The target was a bacterial putative pterin-4-alpha-carbinolamine dehydratase.

Target sequence: MTARLAEKTCTPCRGGIPPLTREEAEALLAQAPEWGLMDDAHRIERTFRFRNFVESLAFVQKVGELAESEGHHPDISFGWGYATVSLRTKKIKGLHENDFIMAAKIDPLAPARTGS

Starting minibinder sequence: SEENEAEIKKFHFTFRFPNADAEADAEDEEAASAAGRRRLMRKVWAIFREIKRRLRDVYRKYGGPPSRLAYLESQ

Predicted structure:
Amino acid sequence: MTARLAEKTCTPCRGGIPPLTREEAEALLAQAPEWGLMDDAHRIERTFRFRNFVESLAFVQKVGELAESEGHHPDISFGWGYATVSLRTKKIKGLHENDFIMAAKIDPLAPARTGS
Amino acid sequence: SEENEAEIKKFHFTFRFPNADAEADAEDEEAASAAGRRRLMRKVWAIFREIKRRLRDVYRKYGGPPSRLAYLESQ
Repeated sequence: MTARLAEKTCTPCRGGIPPLTREEAEALLAQAPEWGLMDDAHRIERTFRFRNFVESLAFVQKVGELAESEGHHPDISFGWGYATVSLRTKKIKGLHENDFIMAAKIDPLAPARTGS
Repeated sequence: SEENEAEIKKFHFTFRFPNADAEADAEDEEAASAAGRRRLMRKVWAIFREIKRRLRDVYRKYGGPPSRLAYLESQ
């Protein structure tokens, strides 16, 4: 297998390029298939489910630490049993490869789902 | 414990990180710098500290586990 998005590093987006097309975004979404394509392919979003508030909070803390290290930050809403993570690149008013790199890195931060 | 859970289930928080919105023109370089990372980290820690404070308040009001109260008070 070739290198995956999760093995890349976000790079600063200086703007001046168009956002990814829907087709380009869908191709990258194959590596983060649980994320939904939103706002006419200008944003991606995933809601993670947990058993309680403590697990949601722990996940959100991990996402925050990742976002600091990558320099690319999502919007996050969370509460008991859930965290919804929303990604887009403000400078291009749409999706950039960074958004998908973050999605691929955020996915493994969620605890493995139990068989139950 | 059911009263704690009932109150905690009402918790809802939203994070919007400043460099995604407020620093669009210069943020790439500032966000990548050591100074920018320290400033962002302070904001993240402040948000988590506030959330933990609200959780502590629920445990104090309704009688939470002593170990969780001690942990939250050490934050």

All structures and effects were computed predictions, with nothing measured in the laboratory.

## Mutant 1: V44R

V44R, in binder helix 3, was predicted to weaken binding relative to the start. The valine had made no steady target contact, yet with arginine the binder could not be placed reliably. A long side chain may not fit so close to the target helix carrying G64.

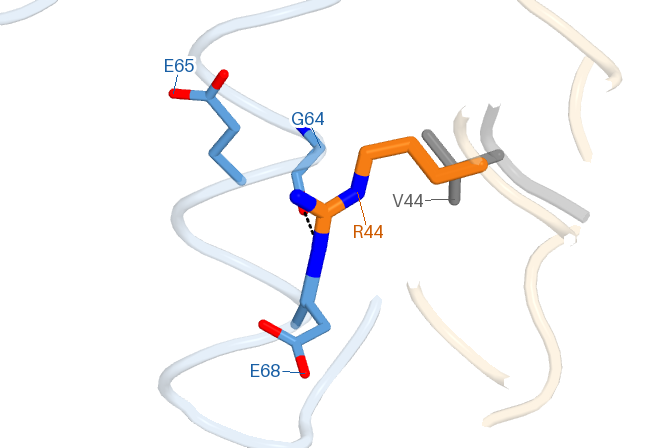
V44R near target G64, E65 and E68, with the old side chain in gray, the new one in orange and target residues in blue. Dashes in these pictures mark polar contacts in a single prediction; the discussion ignores those that don't recur across predictions.

## Mutant 2: F48Q

The predicted effect of F48Q, also in helix 3, was negative. The phenylalanine had rested against target L57, V60 and Q61, and the mutant had no well-defined binding mode. Polar glutamine was probably a poor match for this largely hydrophobic patch.

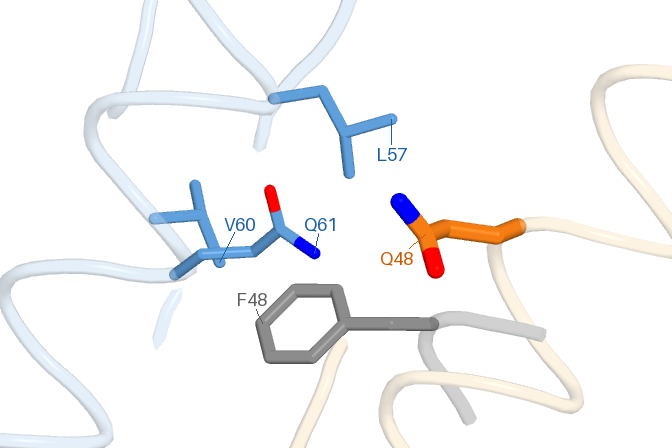
F48Q beside target L57, V60 and Q61.

## Mutant 3: F48T

F48T was predicted to weaken binding too, again leaving the complex uncertain. Threonine is short and presumably could not span target L57, V60 and Q61. Together, the two swaps suggested a need for a large nonpolar side chain here.

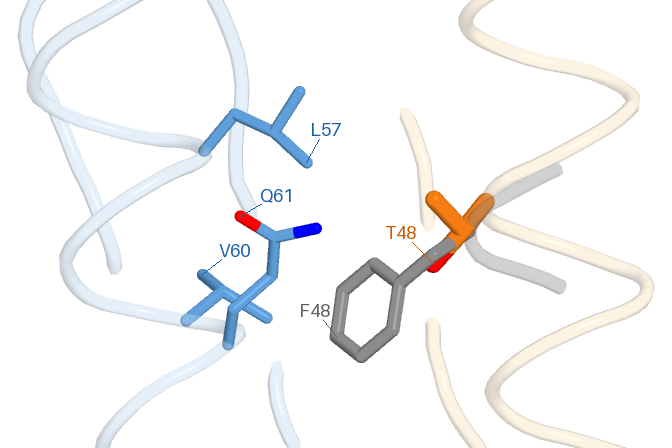
F48T with target L57, V60 and Q61.

## Mutant 4: H12L, R16N and D21L

The loop swaps H12L, R16N and D21L together had a strongly negative predicted effect. Binder H12 had packed against and hydrogen-bonded to target Y82, binder R16 had formed a salt bridge with target D75, and binder D21 had no steady partner. The mutant gave no reliable complex, possibly because it lost those polar pairings, but no single swap could be blamed.

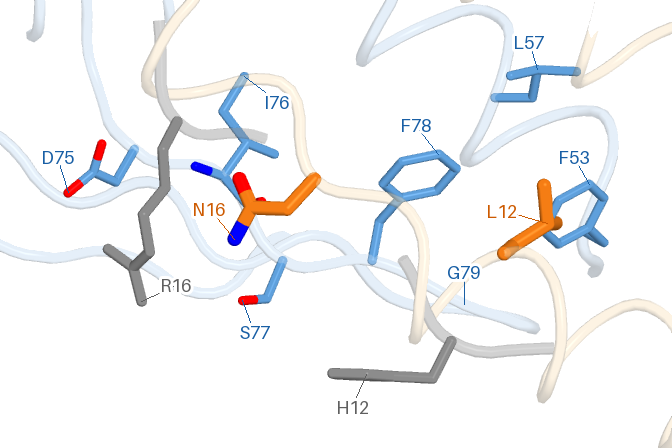
H12L and R16N laid onto the earlier design's pose, with target F53, L57 and D75 through G79.

## Mutant 5: R68M

R68M, in helix 4, left predicted binding about the same, and the start remained the best design so far. Arginine had only grazed target V54 and methionine made no steady contact, so little was lost or gained.

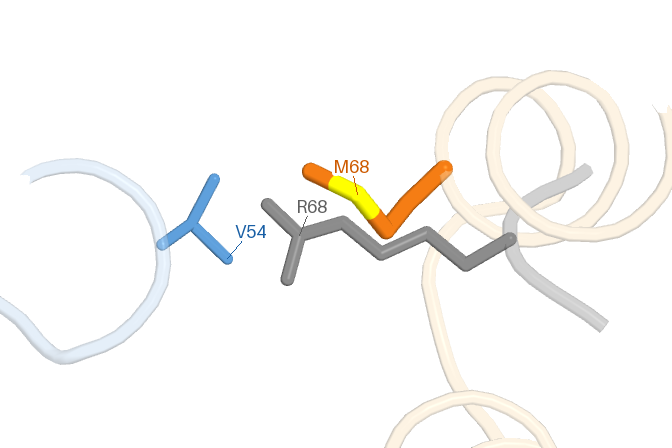
R68M near target V54.

## Mutant 6: F15I

F15I, in the binder's strand, was predicted to strengthen binding and gave the best design so far. The backbone hydrogen bond to target I76 persisted, while side-chain packing moved from target V60 and I76 to F78. Beta-branched isoleucine favors strand geometry, which may have helped the two proteins pair their strands.

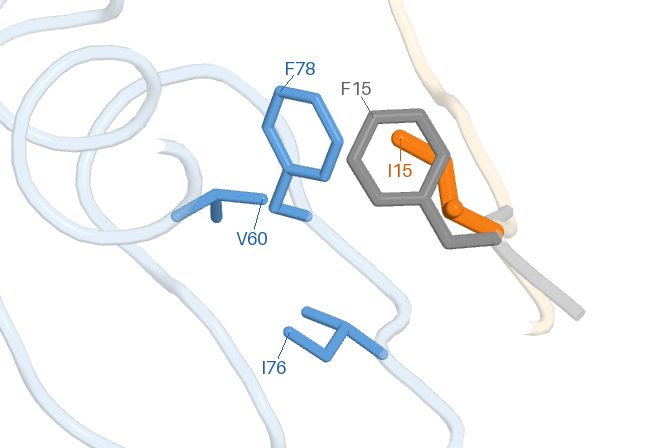
F15I among target V60, I76 and F78.

## Mutant 7: Q75T

Made on the F15I design, Q75T had an essentially neutral predicted effect and was not kept. Neither glutamine nor threonine engaged the target steadily from the binder's C terminus.

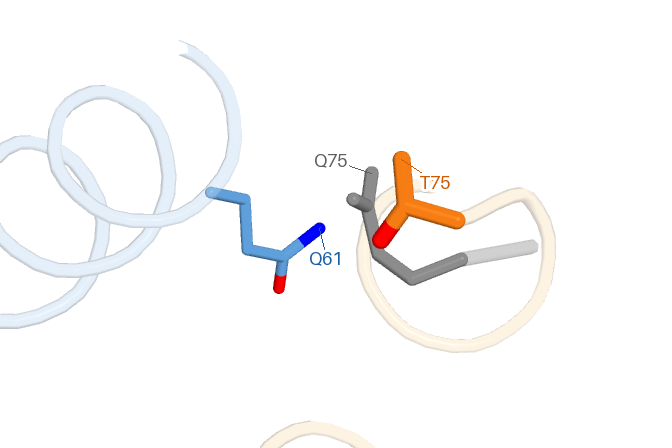
Q75T with target Q61.

## Mutant 8: N19W

N19W, in the loop after the strand, was predicted to weaken binding. Asparagine had brushed target H72, H73 and K90, whereas tryptophan found no steady partner. Binder D21 gained packing and a salt bridge with target K90, so the contacts did not readily explain the decline.

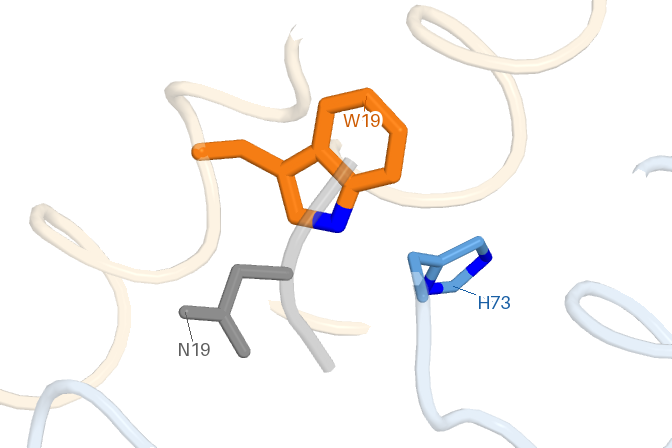
N19W near target H73, with the old binder laid onto the new pose.

## Mutant 9: Y71F

Predicted binding hardly changed with Y71F in helix 4, and the swap was dropped. Phenylalanine packed against target V54, where tyrosine had made no steady contact, but binder T14 lost its hydrogen bond to target S77. The two changes may have offset each other.

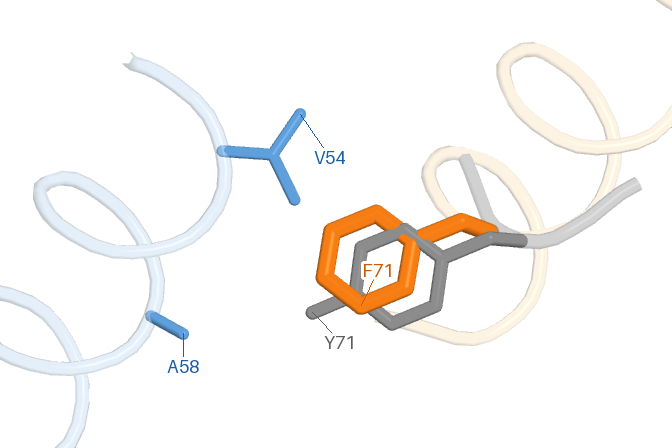
Y71F beside target V54 and A58.

## Mutant 10: L55Q

For L55Q, in helix 3, the predicted effect was large and negative. Leucine had lain against target F53, and with glutamine no dependable binding arrangement emerged. Burying a polar amide against that aromatic ring was probably costly.

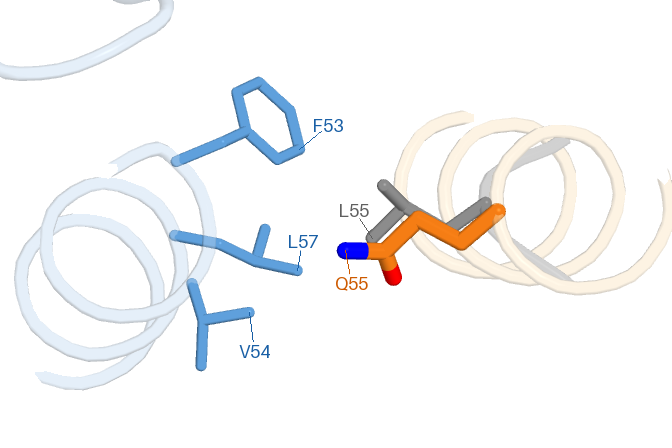
L55Q with target F53, V54 and L57.

## Mutant 11: K9R

K9R, in helix 1, made no appreciable difference to predicted binding and was not retained. Both long, positive side chains lay against target W80, apparently serving the same role. Binder D21 also gained a contact with target K91, without evident benefit.

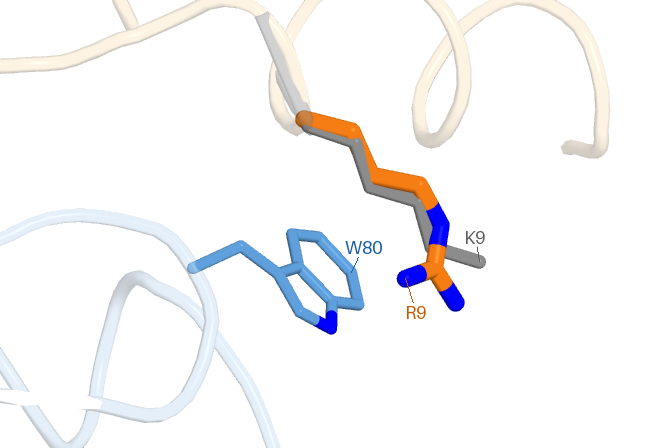
K9R beside target W80.

## Mutant 12: R68E

R68E had a positive predicted effect and joined F15I in the best design so far. The arginine had no steady contact in this background, while glutamate hydrogen-bonded to target N52 and packed against target V54. Elsewhere, binder R16 and D28 gained salt bridges to target D75 and K90, respectively, and binder W45 reached target G64. Since methionine had been neutral here in the starting design, accepting a hydrogen bond may have mattered more than simply removing arginine.

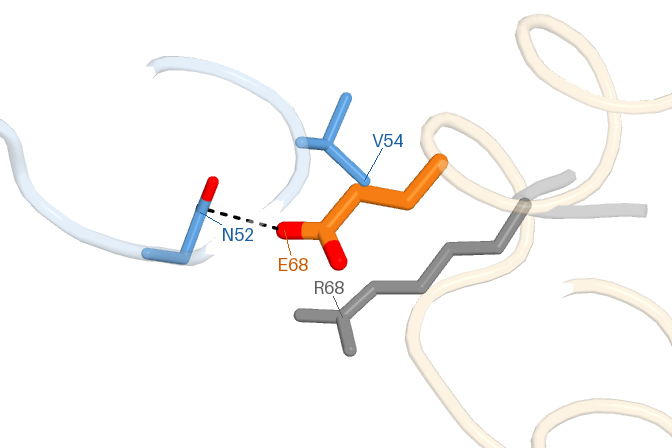
R68E with target N52 and V54.

## Mutant 13: L55V

L55V was predicted to strengthen binding and was carried forward with F15I and R68E. Valine kept the contact with target F53. Binder H12 gained packing with target Y82, and binder Y71 a hydrogen bond to target Q61. Binder R16 no longer sat near the like-charged target K90, although binder F11 lost its packing with target F53 and binder D28 its salt bridge to target K90. Unlike glutamine, valine preserved the nonpolar surface, and its smaller size may have let the interface settle differently.

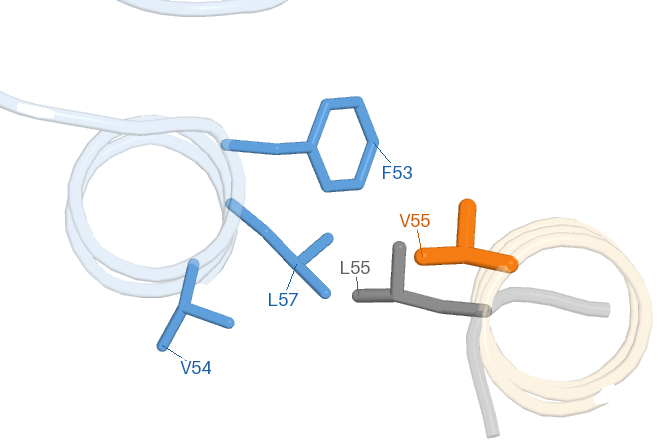
L55V near target F53, V54 and L57.

## Mutant 14: F17L, R37T and Y71V

Combining F17L, R37T and Y71V was predicted to weaken binding sharply. The binder's loop residue F17 had covered target G64, H73, P74 and I76, but leucine reached only H73. Valine at binder position 71 still met target V54 but could not hydrogen-bond to target Q61. In helix 3, position 37 traded a glancing contact with target G71 for one with target E68, and binder W45 lost its packing against target G64 and E65. These losses plausibly added up, though each swap's share was unknown.

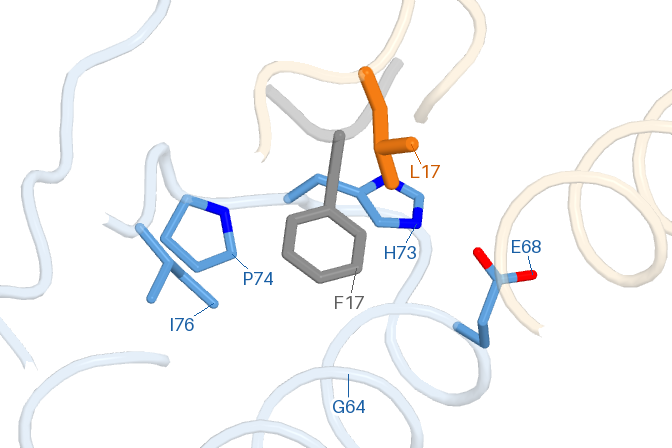
F17L among target G64, E68, H73, P74 and I76.

## Mutant 15: W45R

The helix 3 swap W45R had a negative predicted effect. Tryptophan had lain across target Q61, G64 and E65, while arginine made no steady contact despite the acidic residues nearby. Binder M41, F48 and I51 lost contacts with target E68, L57 and F53, respectively, although binder Y59 gained one with F53. A broad ring probably suited the flat surface that glycine leaves on the target helix.

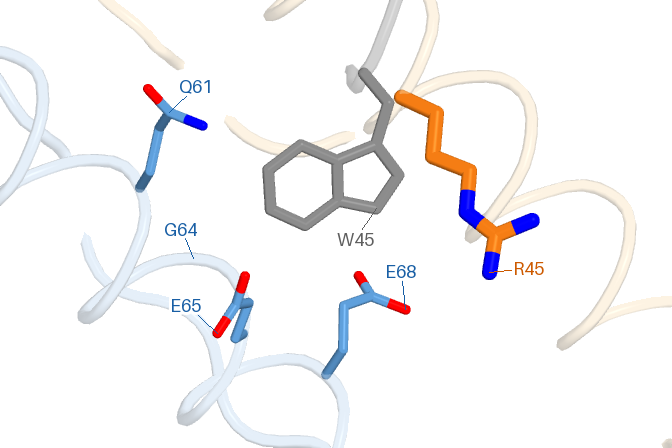
W45R with target Q61, G64, E65 and E68.

## Mutant 16: R16K

With R16K, predicted binding stayed roughly level, so arginine was retained. Lysine formed a salt bridge with target D75, against which arginine had packed, and binder F48 gained a contact with target F78. Either positive residue seemed acceptable beside this aspartate.

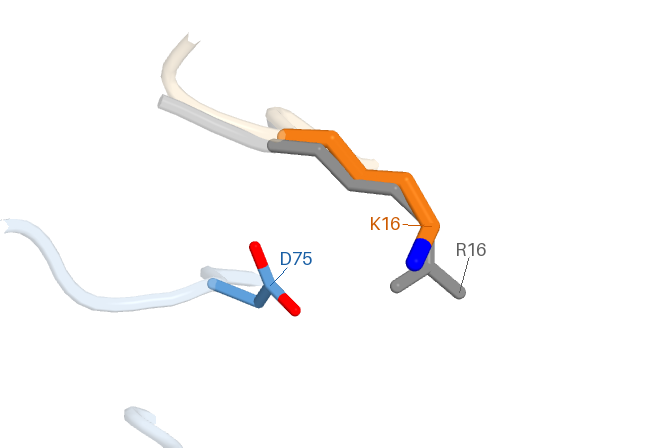
R16K beside target D75.

## Mutant 17: I15M, F17M and R37Q

The joint predicted effect of I15M, F17M and R37Q was close to neutral, and none was kept. Binder M15 held the backbone hydrogen bond to target I76 but lost the packing with target F78. Binder M17 kept only target H73 among the ring's former partners and added a backbone hydrogen bond to target D75. Binder Q37, like the arginine before it, only skimmed the target. Reduced packing at position 17 was thus tolerated in this combination, a caution against blaming F17L alone for mutant 14.

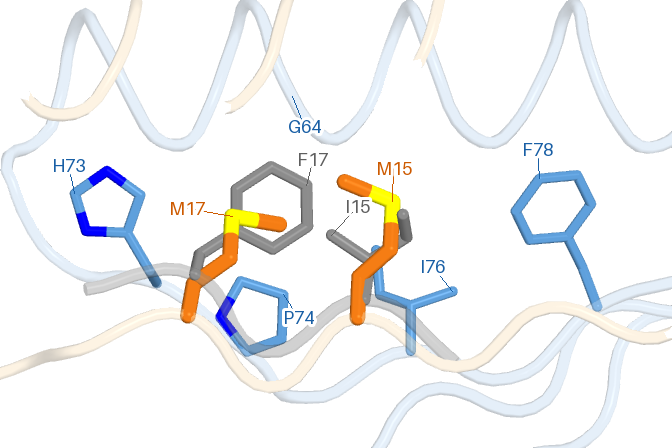
F17M and I15M with target G64, H73, P74, I76 and F78.

## Mutant 18: L40R

L40R, in helix 3, was predicted to weaken binding. Leucine had no steady contact in the best design so far, whereas arginine packed against target E68 and formed a salt bridge with it. The binder shifted, bringing its N19 into a hydrogen bond with target E68 and its M41 against target E65. Meanwhile, binder E5, I8 and H12 lost their packing with target W80, F53 and Y82, respectively. The new pairings apparently did not compensate for those lost contacts with aromatic residues.

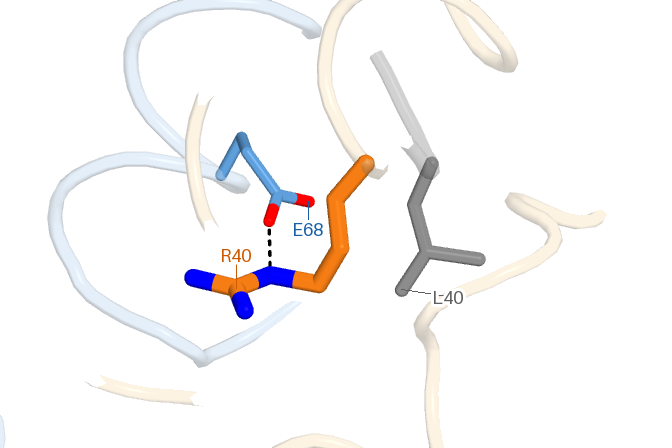
L40R near target E68, with the old binder laid onto the new pose.

## Mutant 19: F11L, N19W and L40R

Together, F11L, N19W and L40R were predicted to strengthen binding, and all three were kept. In the loop before the strand, binder L11 packed against target F53, whereas F11 had only grazed target F78, G79 and W80. Binder W19 hydrogen-bonded to target E68, replacing the asparagine's bond to target H73, and binder R40 again formed its salt bridge to target E68. The binder shifted, its A20 meeting target H73 and its D21 forming a salt bridge with target K90, while its E5, I8 and H12 lost the same packing as in mutant 18.

N19W and L40R had each been unfavorable alone, the former in an earlier background. L11 may have made the shift worthwhile by restoring contact with target F53, but F11L was never tried separately, so the gain belonged to the combination.

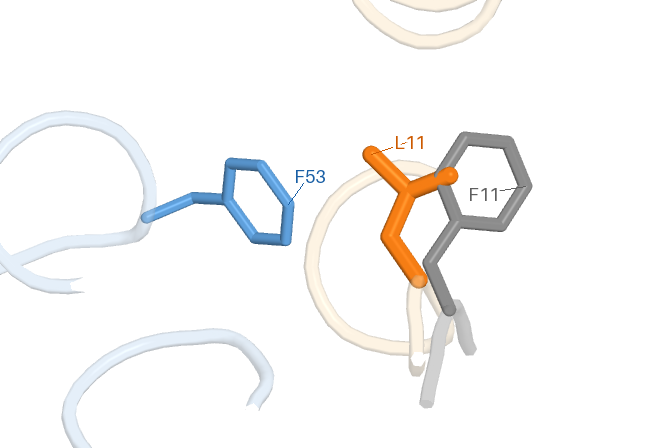
F11L beside target F53.

## Final design and target preferences

Mutant 19 was the best design overall, carrying F11L, F15I, N19W, L40R, L55V and R68E. Its predicted binding was far stronger than that of the start, and its interface was modelled with confidence.

Final sequence: SEENEAEIKKLHFTIRFPWADAEADAEDEEAASAAGRRRRMRKVWAIFREIKRRVRDVYRKYGGPPSELAYLESQ

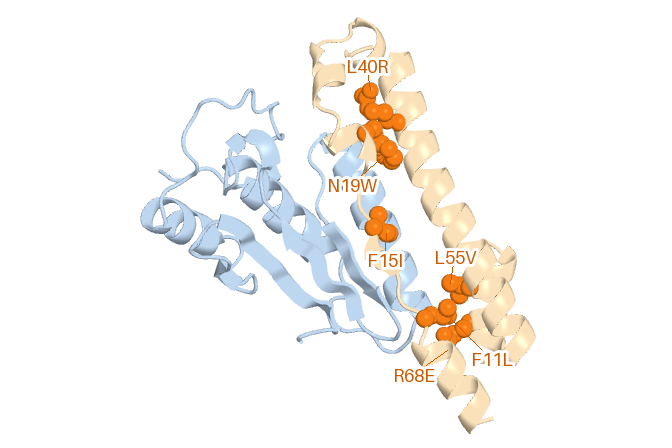
The whole final complex, with the target in pale blue, the binder in pale orange and side chains that differ from the start as orange spheres.

The predictions favored a binder that paired a short strand with the target's and covered the adjoining hydrophobic surface. Binder F13 and I15 made backbone hydrogen bonds to target F78 and I76, with isoleucine preferred over phenylalanine at 15. Helix 3 did best with aromatic residues at 45 and 48, lying along the target helix from L57 to E65, a compact residue at 44, and a small nonpolar one at 55 against target F53.

Around this core, the predictions favored glutamate at binder position 68 near target N52 and V54, and accepted lysine or arginine at positions 9 and 16, beside target W80 and D75. Binder W19 and R40, both engaging target E68, were favored only as a set with L11.

The swaps to avoid were polar residues at binder positions 48 and 55, arginine at 44 or 45, and the combinations H12L/R16N/D21L and F17L/R37T/Y71V. A new salt bridge did not by itself ensure better predicted binding, particularly when packing was lost elsewhere.